The target is a protein-tyrosine-phosphatase from Pseudomonadota.

Target sequence: MLERILIVCIGNICRSPSAQALMSEALSHDKRTVRIDSAGLAARVGLPMEPTARAVLLEHRHRPPTHRACQLERSMLQQADLVLVMERQHLDSIYRIAPEARGKTFLLGKWQDEAEIQDPFRRDRTAFEQAYRQIRTAVEAWTVRLSH

Starting binder sequence: MSDSELKFDSLLLKFLLKNGLLDKISSEEDFKNFAEKFRKKKSDSISPEDIIAEIAKYLGISESELKEIMENNKDRKESQKIFEELIKELKKL

Here is the predicted structure of the unmutated complex.
Amino acid sequence: MLERILIVCIGNICRSPSAQALMSEALSHDKRTVRIDSAGLAARVGLPMEPTARAVLLEHRHRPPTHRACQLERSMLQQADLVLVMERQHLDSIYRIAPEARGKTFLLGKWQDEAEIQDPFRRDRTAFEQAYRQIRTAVEAWTVRLSH
Amino acid sequence: MSDSELKFDSLLLKFLLKNGLLDKISSEEDFKNFAEKFRKKKSDSISPEDIIAEIAKYLGISESELKEIMENNKDRKESQKIFEELIKELKKL
């Protein structure tokens, strides 16, 4: 069965840890343990979730776990059963790092007509709220199909 | 959708993913239409070969090509287990 999901963005402080938190929450009642990890293509290693991203999650009544940004490594891609990224350029980066991951790597927004989720980092609160809504919708679409 | 229909669709998605075939599904509507067509073909007598034929037809590949993909899968045992559950759930519908 599907056991490991890896969610990837650039810095691993805004988008991928938010998606990780939401997906972990959505799959927490699954009878099978599914491990949800996140990493960054150019991670801000060791930093916690970006404060505005975290605040948006809390205001929407989520309980994001403690997070520390980590750098994406090829072994993480090899171990994952499903790899989810934010933008098409991230797909190209994954393919360069681990060509063998091509068949299991998709946009998080695959089910919303391959929608990309833009980086809210250093933008206003509205950008963070838009990213959150896109992430929530995308995660729900994946988890409805993965939770059974 | 009923819980049984959701479970069938989940197994179908996992089967496609485990065999590296999910990239051939371009949209949520495309997947829903494929899954619904499967669910409407329900029969107590449906064979594994019938299921392979329908998946191959939808994906636009031959049955022998699909069987080769399944046989050469590094996760063959897991993929086979998902396939067996898929058949079981289809018979319940």

All structures and effects described here come from computation, and none has been measured by experiment.

Trial 1 makes the edit Lys32Asp in the binder's second helix, where the lysine sits close to the like charge of the target's Arg145. Predicted binding with Lys32Asp improves. The aspartate forms a salt bridge with Arg145, so the gain probably comes from turning a repulsion into an attraction. It comes despite the loss of a hydrogen bond from the binder's Lys14 to the backbone of the target's Leu146. This variant becomes the parent sequence, on which the next edits are made.

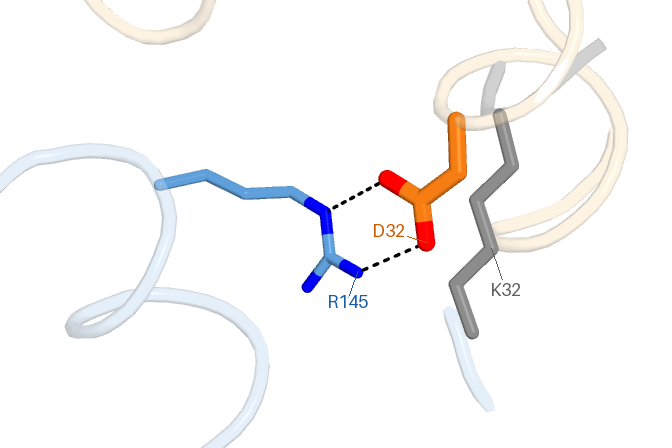
Lys32Asp beside the target's Arg145, with the old side chain in gray, the new one in orange and target residues in blue. Only one of the repeated predictions is pictured each time, with dashes for its possible hydrogen bonds; the text follows the consensus of the predictions, so the two can differ.

Trial 2 is Leu17Ala + Leu22Tyr. Leu17, in the first helix, packs against the target's Leu2, Leu82, Lys104 and Phe106. Leu22, in the following loop, lies against the target's Phe106, Lys110, Trp111 and Trp142, and its backbone hydrogen-bonds to Lys110. The variant is predicted to perform far worse than the parent sequence. It has no reliable placement on the target, so its contacts cannot be read. Alanine may leave a hydrophobic patch unfilled and tyrosine may crowd the space beside it, but the two effects cannot be separated.

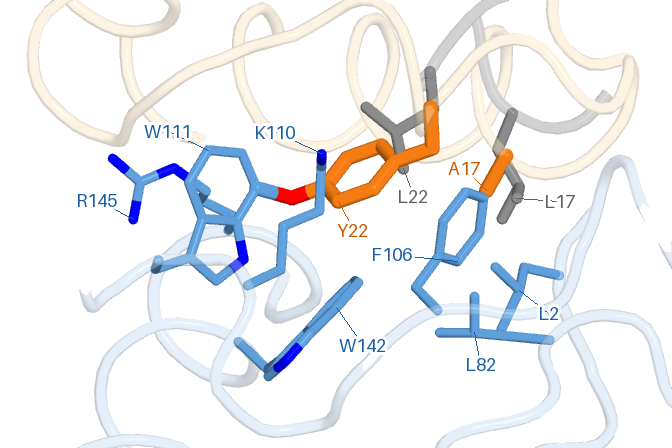
Leu17Ala and Leu22Tyr, with target residues including Leu2, Leu82, Phe106, Trp111 and Trp142.

Trial 3, Leu11Ile + Leu17Thr, changes two residues of the first helix. Leu11 only grazes the target's Met1, while Leu17 covers the patch around the target's Leu82 and Phe106. Computed binding is far weaker than that of the parent sequence, and the binder finds no well-defined position. Threonine is shorter and more polar than leucine, and both new residues branch at the beta carbon, which helices tolerate less well. Leu17 has more contact to lose and is the likelier cause, though this pair does not prove it.

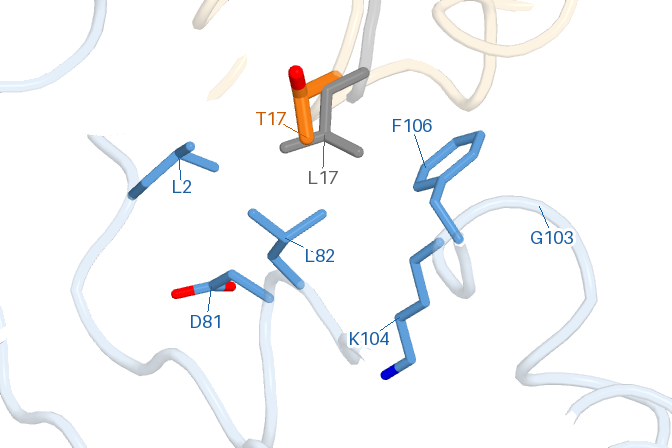
Leu17Thr, with target residues including Leu2, Leu82, Lys104 and Phe106.

Trial 4 is Lys14Phe + Leu17Lys. In the first helix, Lys14 rests on the target's Leu2 near the like-charged Arg32, and Leu17 makes its hydrophobic contacts one turn along. When these edits enter the parent sequence, predicted binding is greatly weakened. Again no trustworthy complex emerges. Any relief from removing the charge near Arg32 is not enough, perhaps because the new lysine brings a charge to a largely nonpolar patch beside the target's own Lys104. The bulky phenylalanine could also contribute.

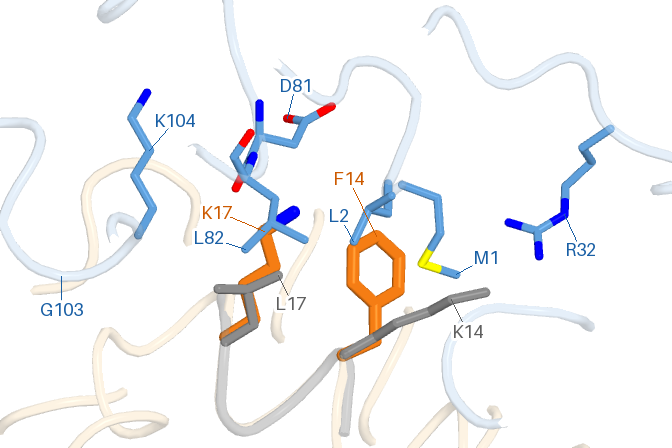
Lys14Phe and Leu17Lys laid onto the parent's pose, with target residues including Leu2, Arg32, Leu82 and Lys104.

Trial 5, Lys18Leu + Asp32Glu, alters two salt bridges: Lys18 in the first helix pairs with the target's Asp81, and Asp32 with the target's Arg145. The modelled complex is destabilized. Glu32 keeps the bridge to Arg145, but Leu18 has no lasting contact with the target, and the binder's Leu17 slips off the target's Lys104. Losing the charge pair with Asp81 is the most plausible cost, although the longer acid at position 32 may share the blame.

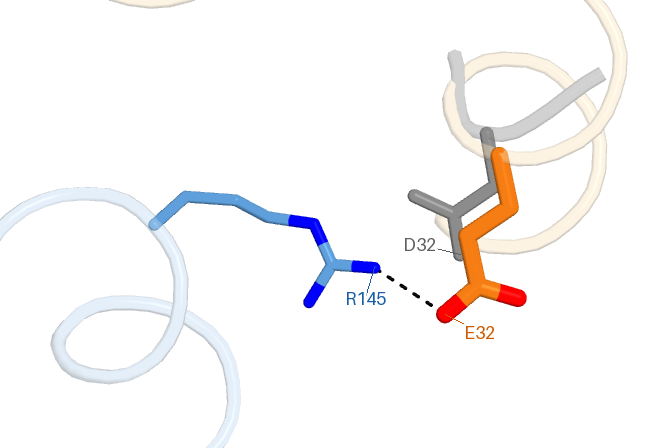
Asp32Glu beside the target's Arg145.

Trial 6 is Ser10Phe + Leu17Ile, both in the first helix. Ser10 hydrogen-bonds to the backbone of the target's Arg145 and touches His148, while Leu17 sits on the target's Leu2, Leu82, Lys104 and Phe106. Predicted binding with this pair worsens sharply. The binder docks differently, with Phe10 against the target's Trp111, Trp142, Arg145 and Leu146, and Ile17 touching Leu2 and making a backbone-to-backbone hydrogen bond with Met1. The ring may be too large for the serine's place, or isoleucine the wrong shape for the leucine's. Either way, the new contacts do not make up for the original arrangement.

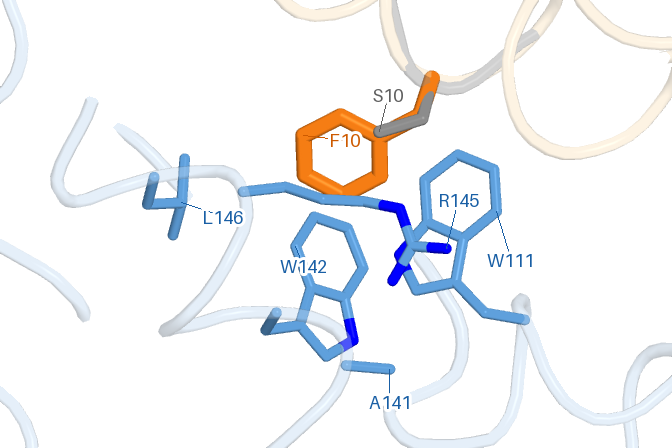
Ser10Phe, with the old binder laid onto the new pose, near the target's Trp111, Ala141, Trp142, Arg145 and Leu146.

Trial 7 is Phe31His + Lys74Asp. Phe31, in the second helix, packs against the target's Arg145, and Lys74 lies in a loop with no persistent target contact. The variant is expected to perform worse than the parent sequence. His31 only brushes the target's Trp111 and Arg145, and Asp74 stays clear of the target. The binder's Glu28 also loses its packing and salt bridge with Arg145. This suggests that the larger, less polar phenyl ring helps hold the arginine where the acid can reach it, though an indirect effect of Asp74 is not excluded.

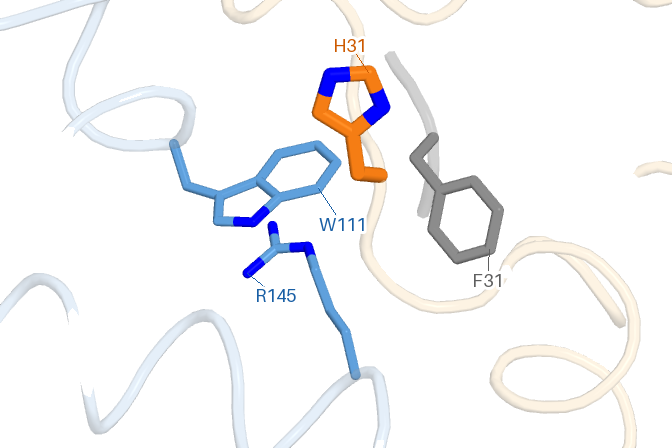
Phe31His near the target's Trp111 and Arg145.

Trial 8 is Leu11Ile + Glu28Trp. Leu11 has only a glancing contact with the target's Met1, whereas Glu28, in the second helix, packs on the target's Trp111 and Arg145 and forms a salt bridge with the latter. Computed binding is weaker than that of the parent sequence. Trp28 packs on Trp111, Ala141 and Arg145 and hydrogen-bonds to the Ala141 backbone, but the salt bridge is gone. Ile11 makes no stable contact, and the binder's Leu13 and Glu78 lose their packing on the target's Leu146 and Met1, respectively. Added surface seems a poor trade for the charge pair, although neither edit is tested alone.

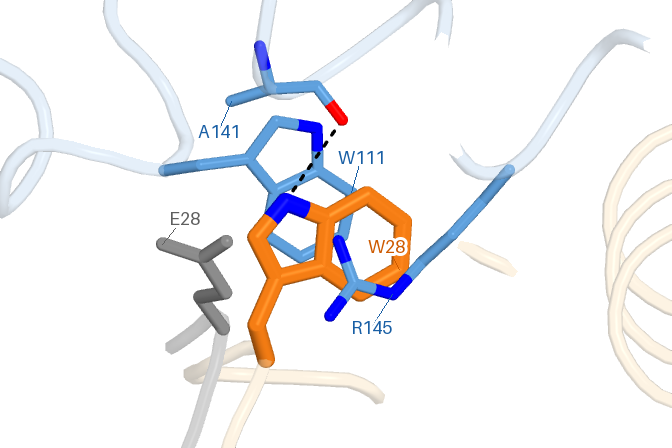
Glu28Trp with the target's Trp111, Ala141 and Arg145.

Trial 9, Glu78Thr + Leu86Met, falls in the fifth helix. Glu78 packs on the target's Met1 and hydrogen-bonds to its backbone, and Leu86 has no consistent contact with the target. With these edits in the parent sequence, predicted binding is improved. Thr78 only skims Met1 and Met86 remains out of contact, so the contacts do not explain the gain. They do suggest that the hydrogen bond from Glu78 is dispensable. Both edits are carried forward in the new parent sequence.

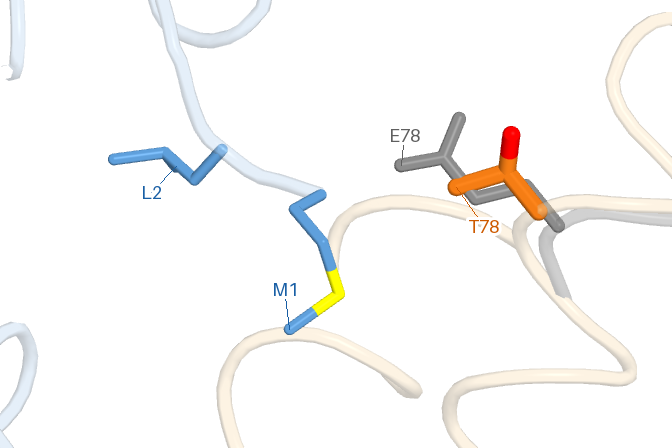
Glu78Thr near the target's Met1 and Leu2.

Trial 10 is the single edit Leu13Tyr in the first helix, where the leucine packs against the target's Trp111, Arg145 and Leu146. The modelled complex is strongly destabilized. Tyrosine keeps those partners, reaches Trp142 and hydrogen-bonds to Trp111, but its neighbors in the binder shift. Lys14 leaves the target's Leu2, Leu17 trades Lys104 for Leu2, and Leu22 loses its packing on Lys110. The site probably suits a compact nonpolar side chain, and a larger one with a polar tip gains local contacts at the expense of the surrounding fit.

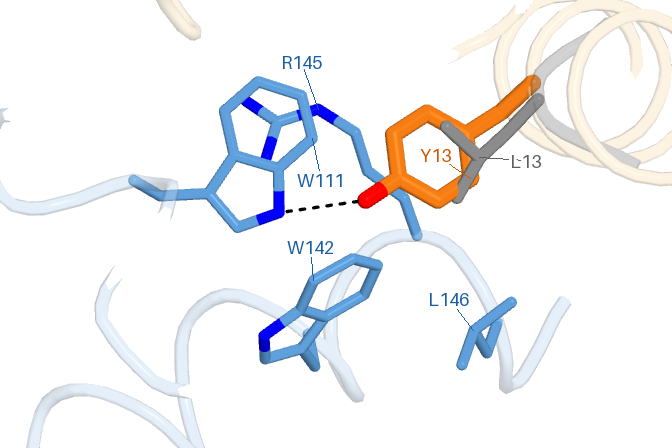
Leu13Tyr among the target's Trp111, Trp142, Arg145 and Leu146.

Trial 11 is Leu17Gly + Ser27Thr. In the current parent sequence, Leu17 rests on the target's Leu82, Lys104 and Phe106, and the loop residue Ser27 lightly touches the target's Trp111. Predicted binding with this pair worsens greatly, and no dependable pose is found. Glycine removes the side chain altogether and tends to loosen a helix, while the serine edit is conservative. Ala, Thr, Lys, Ile and Gly at position 17 have each come with another edit, but their shared large losses suggest that this patch needs both the shape and the hydrophobicity of leucine.

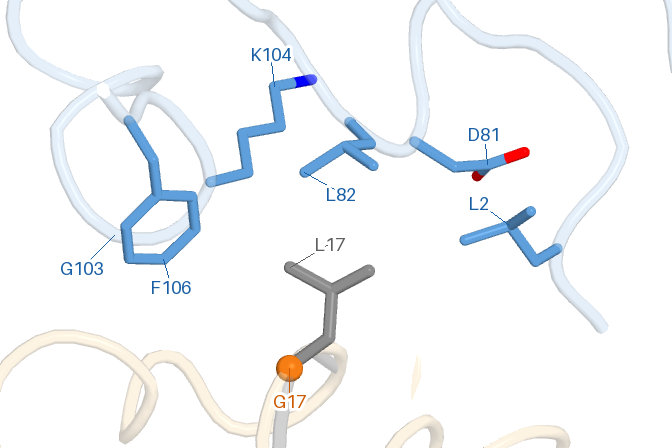
Leu17Gly laid onto the parent's pose, with target residues including Leu2, Leu82, Lys104 and Phe106.

Trial 12 is Leu13Gln + Ser26Ile. Leu13 sits against the target's Trp111, Arg145 and Leu146, and Ser26, in a loop, makes no regular contact with the target. The variant is predicted to perform far worse than the parent sequence. Its position on the target is too uncertain to assign contacts. Glutamine is near leucine in size but would put a polar amide against hydrophobic surface. That fits the preference inferred from tyrosine, although Ile26 might also disturb the loop.

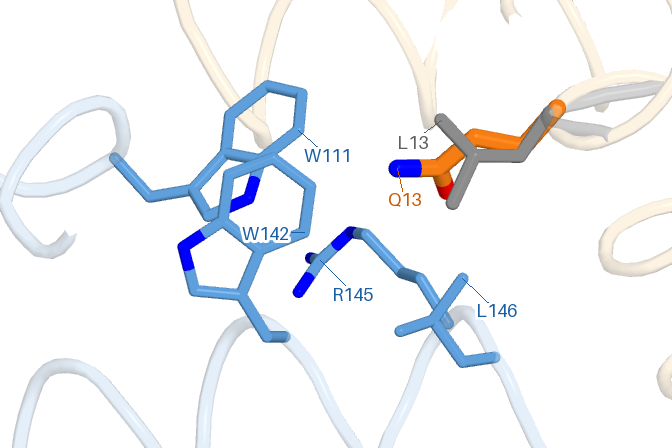
Leu13Gln laid onto the parent's pose, near the target's Trp111, Trp142, Arg145 and Leu146.

Trial 13, Glu28Lys + Asp32Glu, changes the acids of the second helix that form salt bridges with the target's Arg145. Glu28 also packs on that arginine and on the target's Trp111. Computed binding is weaker than that of the parent sequence. Lys28 still touches Arg145, now with a like charge, and no longer packs on Trp111. Glu32 keeps its bridge, and the binder's Leu17 gains contact with the target's Leu2. The charge reversal is the likely cost, since tryptophan at position 28 also gave up the bridge and lost ground, but Asp32Glu is again not isolated.

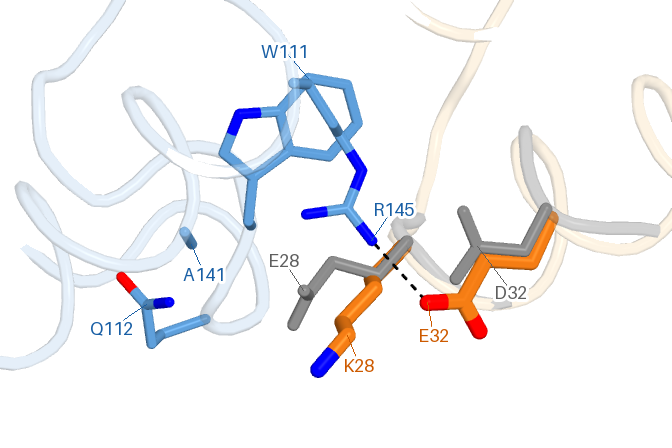
Glu28Lys and Asp32Glu with the target's Trp111, Gln112, Ala141 and Arg145.

Trial 14 is Leu6Lys + Phe38Leu, in the first and second helices. Neither old residue holds a contact with the target in the parent sequence, although Leu6 touched the target's His148 in the starting design. When the pair is introduced, predicted binding is improved. Lys6 just reaches His148 and Leu38 stays off the target. Elsewhere, the binder's Leu17 gains packing on the target's Leu2, while Leu13 loses it on Trp111. These small shifts give no clear reason for the gain, and neither edit can be credited alone. The variant becomes the parent sequence.

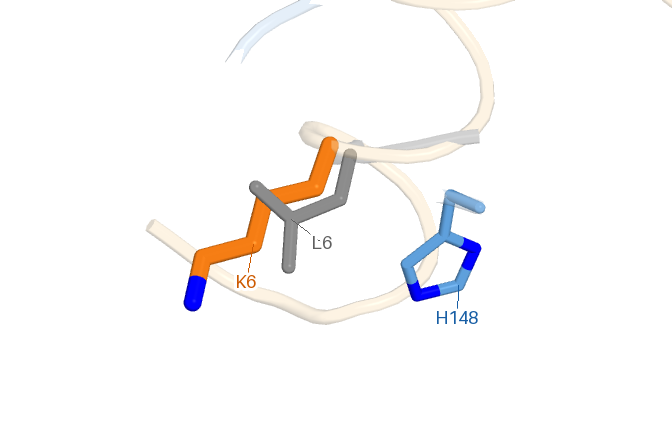
Leu6Lys near the target's His148.

Trial 15 is Gly20Gln, in the loop after the first helix, where the glycine makes faint contact with the target's Gly103. The modelled complex is essentially unaffected. Glutamine packs against Gly103, but this contact, probably at the exposed rim of the interface, seems to add little. The edit is not kept.

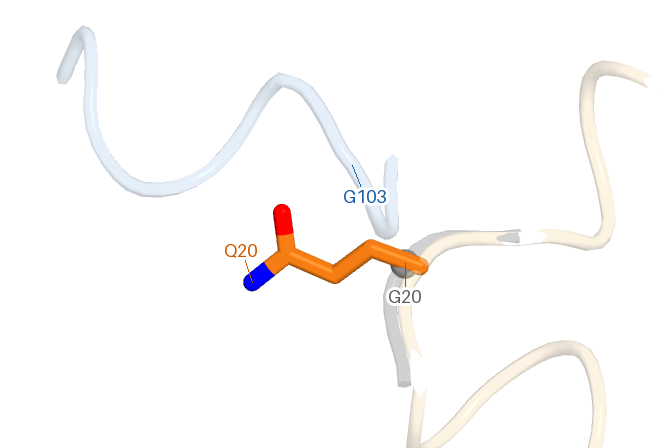
Gly20Gln beside the target's Gly103.

The best design overall is the one from trial 14. It carries Leu6Lys + Lys32Asp + Phe38Leu + Glu78Thr + Leu86Met, has a confidently modelled interface, and is predicted to bind far better than the starting design.

Final binder sequence: MSDSEKKFDSLLLKFLLKNGLLDKISSEEDFDNFAEKLRKKKSDSISPEDIIAEIAKYLGISESELKEIMENNKDRKTSQKIFEEMIKELKKL

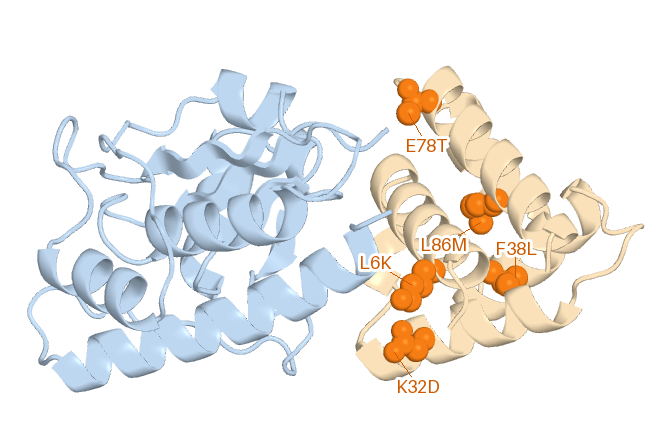
The whole final complex, with the target in pale blue, the binder in pale orange and the side chains that differ from the start as orange spheres.

Against this target, the predictions favor a hydrophobic center flanked by matched charges. The center is the binder's Leu13 on the target's Arg145 and Leu146, Leu17 on Leu2, Leu82 and Lys104, and Leu22 on Phe106, Lys110, Trp111 and Trp142. Leucine is favored at all three, with direct evidence at position 13, repeated paired evidence at 17 and only one paired trial at 22. Around them, the small binder residue Ser10 hydrogen-bonds to the backbone of the target's Arg145 and Leu146, and the loop backbone at binder positions 22 and 25 bonds to the target's Lys110.

The target's Arg145 is best met by acids at binder positions 28 and 32, with a phenyl ring at 31, and aspartate at 32 is the only gain traceable to a single edit. At the other flank, the predictions favor the binder's Lys18 paired with the target's Asp81. They disfavor positive charge beside Arg145, small or polar replacements for the central leucines, and bulky aromatics at positions 10, 13 and 28, even where these add contacts. Peripheral binder positions such as 6, 20, 38, 78 and 86 appear to leave more room for change.